Scientist: The binder covers a helix and a nearby strand on the surface of a STAS domain-containing protein from Christiangramia.

The target's sequence is MSLNIYENEGVFELHGKVSSYNAEQVKKYFEIMLKMKSRVIINLTLLDNMDVSGVYAFYELLLHATAEGKYLTFKGANNPSLQVAFLNSGCNLFEFNYFQLSA

The starting 83-residue minibinder is MSPEEELEEVISEAVAFYLENEASPRQTKNRFLDRFRRIIKELLGEDDDKTIRNLFLLVFSVKVPKVTGAEAKSAFDYDFDLN

Here is the predicted structure of the unmutated complex.
């Protein structure tokens, strides 16, 4: 697999790549985790690469979490591998953290 | 029992089966996949077999990281038709 996920008490550390090949699968995985947990933290600090498909999948996941009253946040704002994907998608996932974290 | 509770139960049973029986990842999948499929259909409305098999393997690999050796990757690759 080009992606590895490590979990510790609701914090999910992603390694490898999130792309069109696996983005939908990753979204569904976390939809399951949100069914089982009240809080999910996705740590992108060590992610090697993400494309526009990955950004959209995580954004859709955030909308899903909000609709279900679940808490979802992202870590790894300083990961340079994400910046091109944020520019190309027009969406920066970390801008949404402020609204969830201020509660 | 809610579908969320059933999901936690089937995952816990699969991990225990793997660890206690010296089972392979494939044997564990074969034992528990049908229950997992039924629960995922209820929780997500998902019934694509390839998607469900991939979800099971991903969930399992997160719970049992030490299974990620060459043998585990071969079992996962054998069950994935991703490319």
């Amino acid at each position: 697999m080009s992606l590895n996920i490590y979990e510790n008490e609701g914090v999910f550390e992603l390694h490898g790549k999130v792309s069109s090949y696996n983005a939908e699968q990753v979204k569904k995985y976390f939809e399951i985790m949100l069914k089982m947990k009240s809080r999910v933290i996705i740590n992108l600090t060590l992610l090697d690469n993400m494309d526009v498909s990955g950004v959209y999948a995580f954004y859709e996941l955030l909308l899903h979490a909000t609709a279900e009253g679940k808490y979802l946040t992202f870590k790894g704002a300083n990961n340079p591998s994400l910046q091109v994907a944020f520019l190309n998608s027009g969406c920066n996932l970390f801008e949404f953290n402020y609204f969830q974290l201020s509660a | 029992m809610s579908p969320e509770e059933e999901l936690e139960e089937v995952i816990s049973e699969a991990v225990a089966f793997y660890l206690e029986n010296e089972a392979s990842p494939r044997q564990t999948k074969n034992r528990f996949l049908d229950r997992f499929r039924r629960i995922i259909k209820e929780l997500l409305g998902e019934d694509d077999d390839k998607t469900i098999r991939n979800l099971f393997l991903l969930v399992f690999s997160v719970k049992v990281p030490k299974v990620t050796g060459a043998e585990a990757k071969s079992a996962f690759d054998y069950d994935f038709d991703l490319n």

What holds them together?

Colleague: The structures and binding changes here all come from computational prediction, with no laboratory measurement. The binder's first helix meets target Lys35 and Met36, its second meets Ile32 and Lys35, and its third lies across Ile5, Gln25, Lys28, Tyr29 and Ile32. Binder Glu46 forms a salt bridge with target Lys28.

Scientist: Is predicted binding better after the binder mutations Pro65Ile+Lys73Glu, or not?

Colleague: Far better, yes. In the third helix, Pro65 has no stable contact, whereas Ile65 rests against target Tyr6. Neighbouring binder Lys66 gains a salt bridge to target Glu7. Position 73 stays off the target. Replacing proline may steady the helix while adding a hydrophobic contact, though the mutations aren't separated. Both enter the running best.

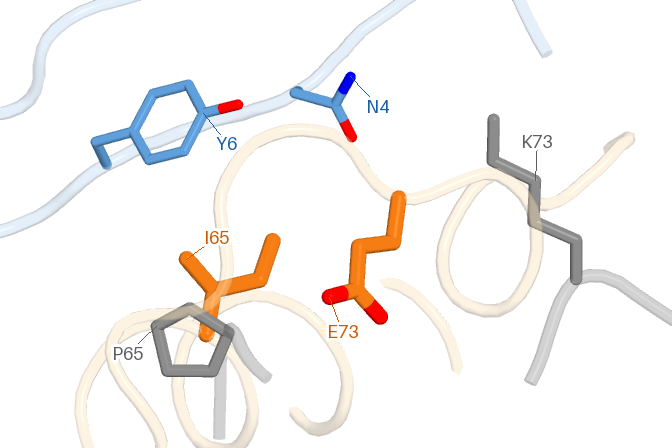
Pro65Ile+Lys73Glu with target Asn4 and Tyr6, showing old side chains in gray, new ones in orange and target residues in blue. Only one of the repeated predictions is pictured each time, with dashes for its possible hydrogen bonds; the text counts only contacts that most of the models share.

Scientist: Can Leu58Ile+Asp77Ser+Leu82Phe be regarded as beneficial for engaging the target?

Colleague: No, it is predicted to be inconsequential. Ile58, in the third helix, meets target Tyr29 just as its isomer leucine does. Position 77 makes no lasting contact, and Phe82 in the tail reaches target Tyr21 without evident benefit. The running best stands.

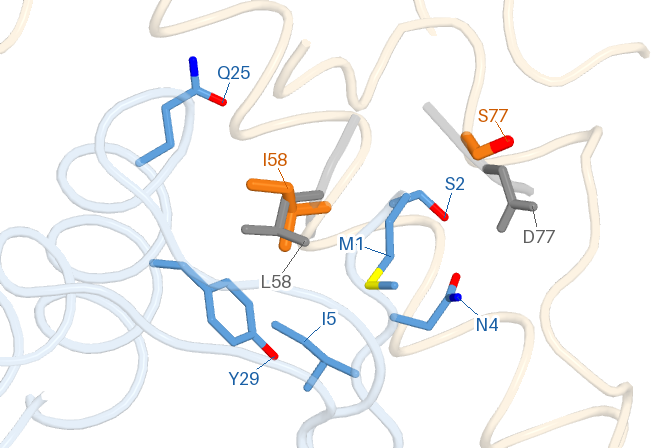
Leu58Ile and Asp77Ser, with target residues including Ile5, Gln25 and Tyr29.

Scientist: How would binding shift if the binder took on Leu7Phe+Val59Ser+Glu71Pro?

Colleague: It is predicted to strengthen. In the first helix, Leu7 touches only target Met36, while Phe7 spans Ile32, Met33 and Met36. A broad ring plausibly covers that hydrophobic patch better. Ser59 keeps valine's contact with target Tyr29, and loop position 71 trades a glancing touch on Tyr6 for packing against Asn4. Credit can't be assigned from this design, and all three mutations carry forward.

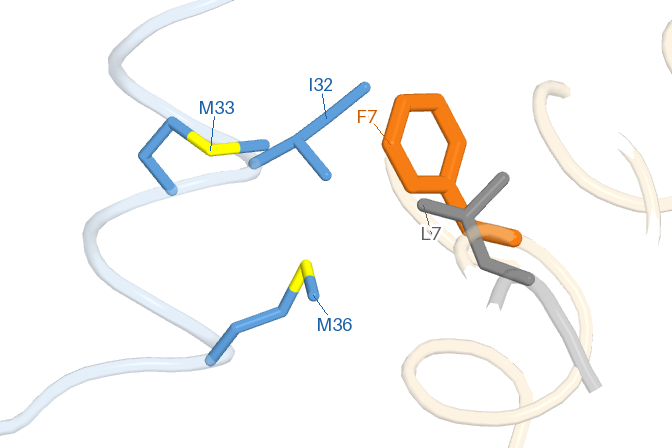
Leu7Phe beside target Ile32, Met33 and Met36.

Scientist: Characterise the binding outcome of Ile39Val+Leu82Phe.

Colleague: Essentially unchanged binding, as modelled. Neither position 39 in the second helix nor position 82 in the tail holds a contact with the target, before or after. The running best stays.

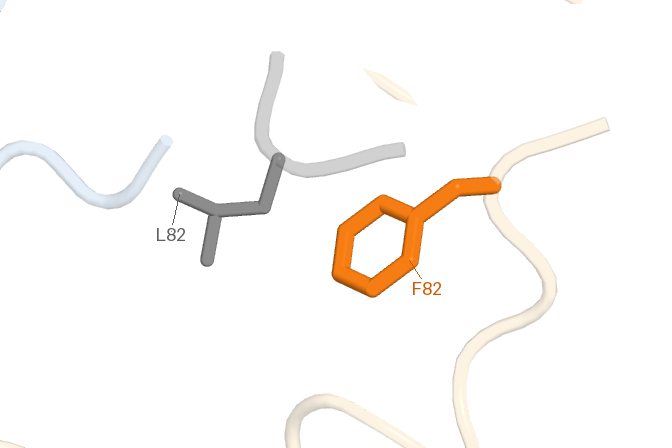
Leu82Phe, with the old binder overlaid on the new pose and no target residue near enough to draw.

Scientist: Determine whether binding rises after Phe7Leu+Ile65Lys+Pro71Ser.

Colleague: No, predicted binding falls, so these are dropped. Leu7 retains target Met36 but gives up Ile32 and Met33. Where Ile65 packs against target Asn4 and Tyr6, Lys65 keeps Tyr6 and hydrogen-bonds to Asn4 and the Ile5 backbone. Ser71 leaves Asn4 and makes a backbone hydrogen bond with Tyr6. The new polar contacts, which must compete with water, apparently don't repay the lost packing.

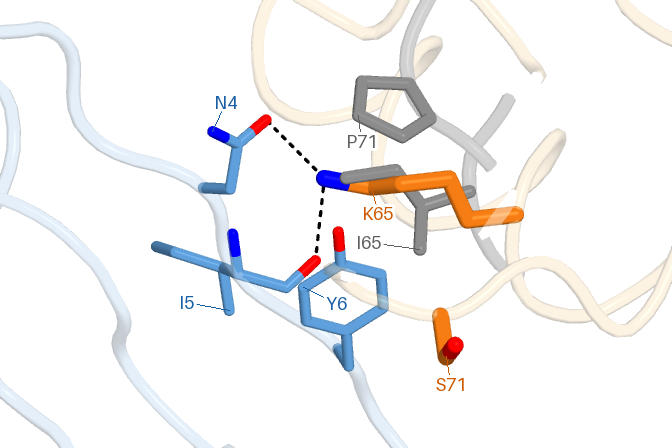
Ile65Lys and Pro71Ser beside target Asn4, Ile5 and Tyr6.

Scientist: Is binding better after Pro71Phe+Asp81Tyr, or not?

Colleague: Not better; the prediction is about the same. Phe71 loses proline's contact with target Asn4, and Tyr81 loses aspartate's faint touches on Met1, Ser2 and Tyr21. Binder Lys66 also drops a hydrogen bond to the backbone of target Glu7. These contacts seem dispensable, but the running best remains.

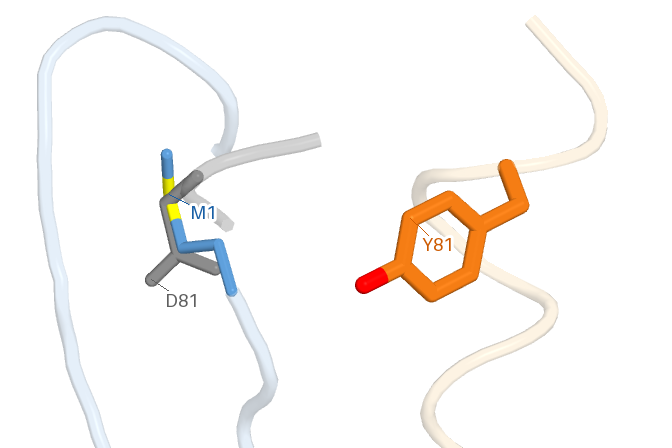
Asp81Tyr near target Met1, with the old binder overlaid on the new pose.

Scientist: Can Ile40Leu+Leu44Tyr+Asn54Ser be regarded as beneficial?

Colleague: No, it makes little predicted difference and isn't kept. In the second helix, Leu40 packs against target Ile32, which isoleucine only grazes. Tyr44 keeps leucine's contacts with Lys28 and Ile32 and adds a hydrogen bond to Glu31. Ser54, like asparagine, meets Gln25. Elsewhere binder Leu43 shifts from target Ile32 to Lys35, and binder Leu58 leaves Gln25, so gains and losses may cancel.

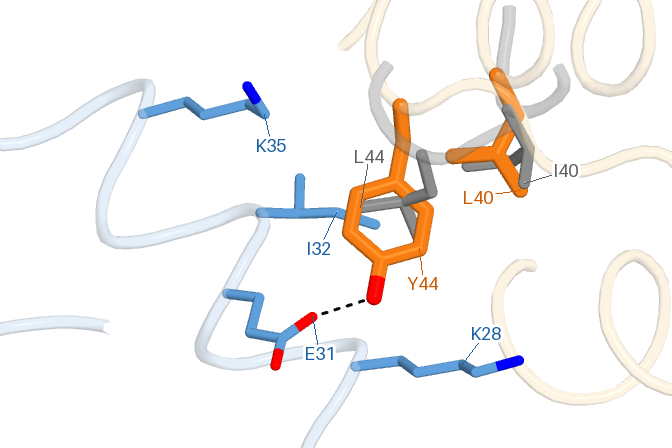
Leu44Tyr and Ile40Leu beside target Lys28, Glu31, Ile32 and Lys35.

Scientist: How would binding shift with Ser59Met+Ile65Pro+Pro71Ser?

Colleague: It would likely weaken sharply, by the prediction, so the running best holds. Met59 still meets target Tyr29, but Pro65 loses Asn4 and Tyr6, and Ser71 loses Asn4. Binder Lys66 loses both its salt bridge and its hydrogen bond to target Glu7. Proline lacks the backbone hydrogen a helix needs and may disturb this stretch, although methionine's bulk could also contribute.

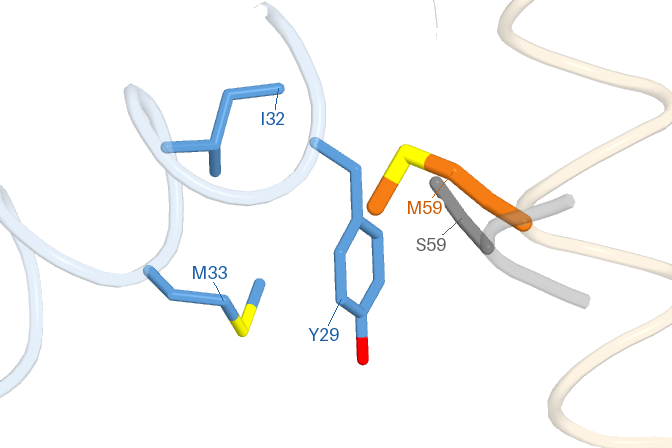
Ser59Met beside target Tyr29, Ile32 and Met33.

Scientist: Characterise the outcome of Lys66Asn+Asp79His+Asp81Tyr.

Colleague: Predicted binding is about level, and nothing carries forward. Asn66 keeps the hydrogen bond to the backbone of target Glu7 and replaces the salt bridge with another hydrogen bond. That suggests a neutral polar partner can serve Glu7. In the tail, position 79 stays clear of the target and Tyr81 just brushes Met1.

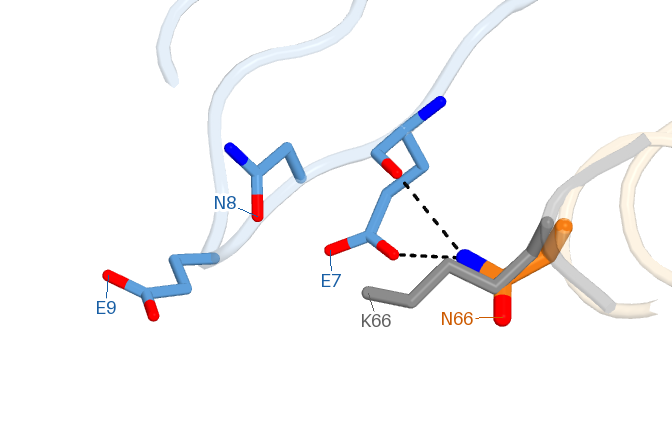
Lys66Asn beside target Glu7, Asn8 and Glu9.

Scientist: Determine whether binding rises after Phe76Leu+Phe80Leu.

Colleague: No, it stays flat in the prediction. Position 76 is in the fourth helix and position 80 in the tail, and neither engages the target with either side chain. The running best is unchanged.

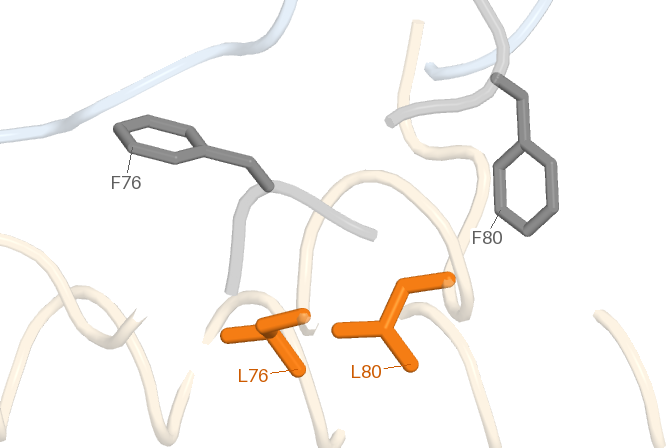
Phe80Leu and Phe76Leu, with the old binder overlaid on the new pose and no target residue within drawing range.

Scientist: Is binding better after Leu55Tyr+Ile65Phe+Phe80Ile, or not?

Colleague: Not better. It's predicted to be far worse, and is set aside. The complex can't be placed reliably, so the new contacts are unknown. In the running best, Leu55 lies against target Lys28 and Tyr29, and Ile65 against Asn4 and Tyr6. A ring may be too bulky at either site, while position 80, off the interface, is a less likely cause.

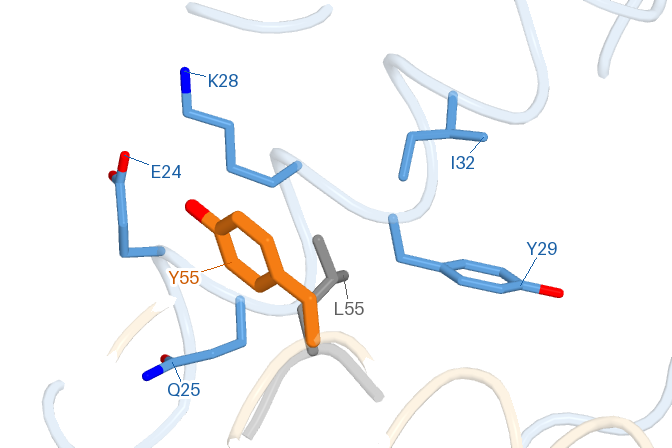
Leu55Tyr with target residues including Gln25, Lys28, Tyr29 and Ile32.

Scientist: Can Asn54Gly+Pro71Phe be regarded as beneficial?

Colleague: No, its computed effect is negligible. Lacking a side chain, Gly54 only skims target Gln25, where asparagine packs. Phe71 here keeps Asn4 and adds Tyr6. Phenylalanine has now appeared both on and off the target with similar outcomes, suggesting that this loop contact matters little. The running best stays.

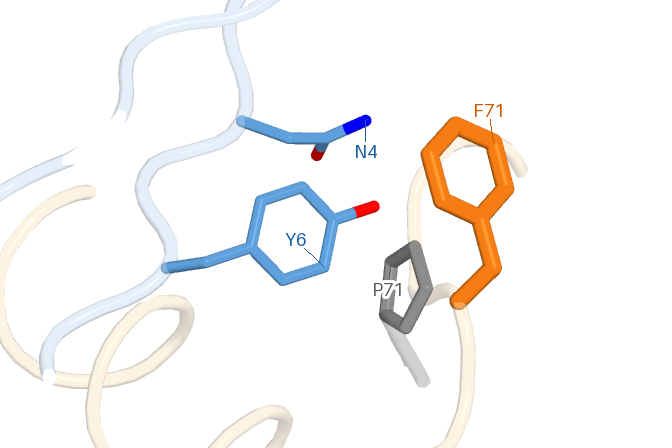
Pro71Phe beside target Asn4 and Tyr6.

Scientist: How would binding shift with Leu55Val+Asp79Glu?

Colleague: It probably wouldn't shift, according to the prediction. The shorter Val55 keeps target Lys28 and exchanges Tyr29 for Gln25, while position 79 still has no partner. A smaller aliphatic residue seems acceptable at 55, but doesn't displace the running best.

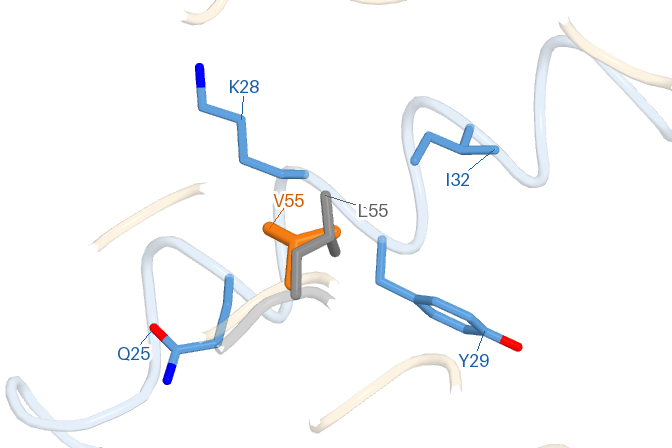
Leu55Val beside target Gln25, Lys28, Tyr29 and Ile32.

Scientist: Characterise the outcome of Phe7Leu+Ser59Ala+Leu82Phe.

Colleague: Impaired binding is predicted, so it isn't adopted. Leu7 holds target Ile32 but loses Met33 and Met36. Ala59 still meets Tyr29, and Phe82 is off the target. Both designs that return to Leu7 fare worse, which points to the ring's wider coverage, although each carries other mutations.

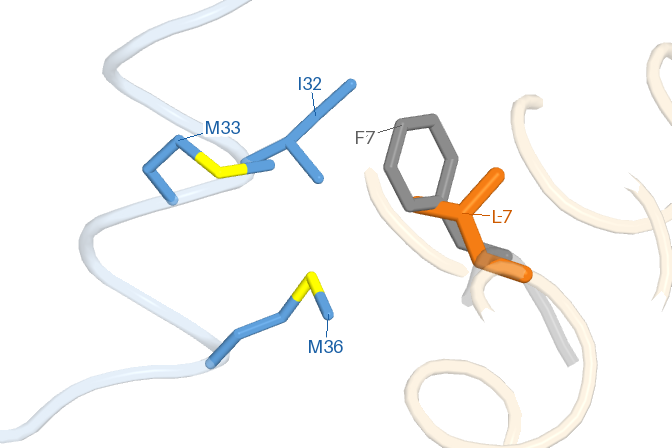
Phe7Leu beside target Ile32, Met33 and Met36.

Scientist: Determine whether binding rises after Glu8Met+Leu55Ile+Phe80Ser.

Colleague: No, predicted binding stays level. Met8, in the first helix, touches target Met36 as glutamate does, with no evident reward for being more hydrophobic. Ile55 behaves like valine, keeping Lys28 and swapping Tyr29 for Gln25. Ser80 has no contact. The running best stands.

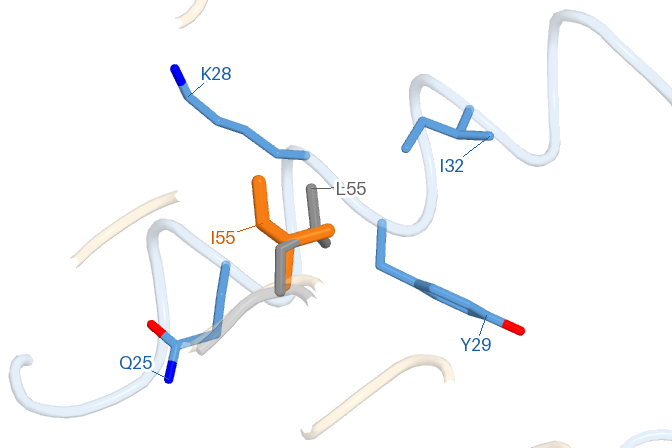
Leu55Ile beside target Gln25, Lys28, Tyr29 and Ile32.

Scientist: Is binding better after Leu58Phe+Asp81Ser, or not?

Colleague: No, it's worse in the prediction, and is left behind. Phe58 keeps target Val26 and Tyr29, loses Gln25, and reaches Leu3 and Ile5. Ser81 only grazes Tyr21. The added packing doesn't explain a decline. Since isoleucine is tolerated at 58 and tyrosine at 81, one possibility is that the rigid ring fits poorly between the target's helix and strand.

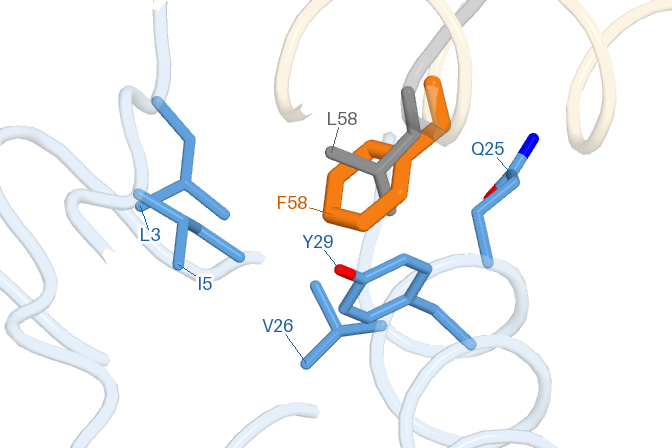
Leu58Phe beside target Leu3, Ile5, Gln25, Val26 and Tyr29.

Scientist: Can Ser59Gln+Val67Glu be regarded as beneficial?

Colleague: No, it is predicted to be strongly detrimental, and isn't kept. Gln59 still meets target Tyr29, and position 67 in the third helix stays off the target. Binder Leu43 loses target Ile32, and Lys66 its hydrogen bond to the Glu7 backbone, but both losses also occur in neutral designs. The contacts therefore leave this unexplained. As with methionine, a long side chain at 59 may crowd the interface, or Glu67 may unsettle the binder's fold.

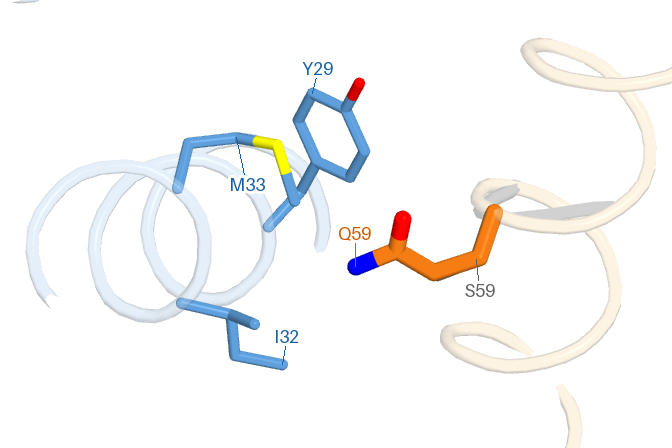
Ser59Gln beside target Tyr29, Ile32 and Met33.

Scientist: How would binding shift with Phe7Asp+Phe76Met?

Colleague: It is expected to weaken greatly, and no dependable arrangement of the complex emerges. Aspartate would put a short, charged side chain where Phe7 covers target Ile32, Met33 and Met36, and burying a charge on a hydrophobic patch is costly. Position 76 is off the interface and tolerates leucine, so Asp7 is the likelier cause. The running best stays.

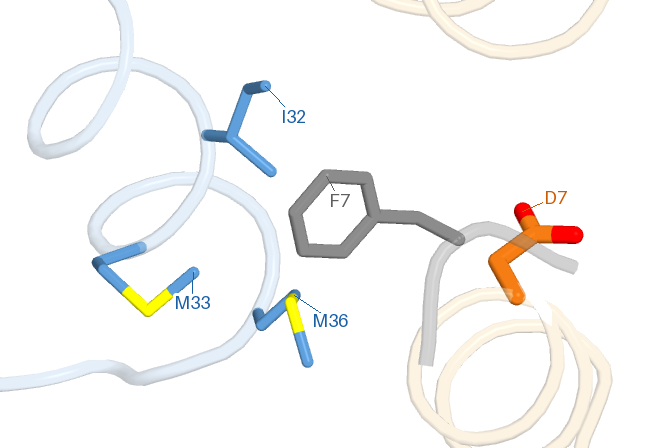
Phe7Asp overlaid on the earlier design's pose, beside target Ile32, Met33 and Met36.

Scientist: Which design is best overall?

Colleague: The one carrying Leu7Phe+Val59Ser+Pro65Ile+Glu71Pro+Lys73Glu. It is predicted to bind far better than the start, with a confidently modelled interface.

Its sequence is MSPEEEFEEVISEAVAFYLENEASPRQTKNRFLDRFRRIIKELLGEDDDKTIRNLFLLSFSVKVIKVTGAPAESAFDYDFDLN

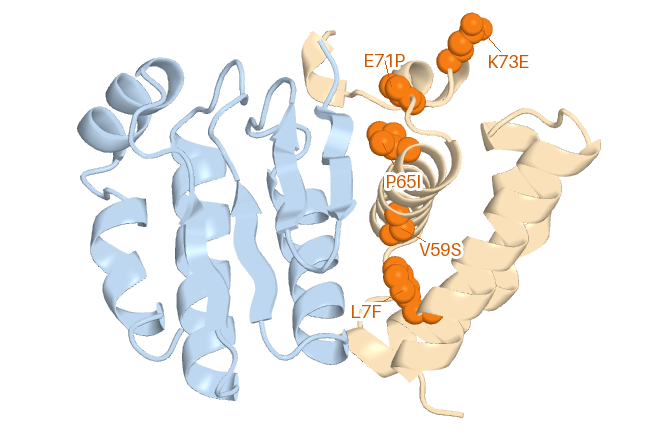
The whole final complex, with the target pale blue, the binder pale orange and side chains that differ from the start as orange spheres.

Scientist: What does this target want from a binder?

Colleague: The predictions favor phenylalanine at binder position 7, over target Ile32, Met33 and Met36, and isoleucine at 65, against Asn4 and Tyr6. Between them, around target Lys28 and Tyr29, they favor aliphatic residues at 55 and 58 and a small residue at 59. Target Glu7 is served by a hydrogen-bond donor at 66, either lysine or asparagine. Binder Glu46 against target Lys28 and Val62 against Ile5 and Tyr29 persist, but are never varied. Positions 54 and 71 and the tail appear permissive.

Because the mutations come in groups, the cautions are inferences. The predictions argue against leucine or aspartate at 7, proline at 65, rings at 55, 58 or 65, and long side chains at 59. They favor a close fit at these sites over simply adding contacts.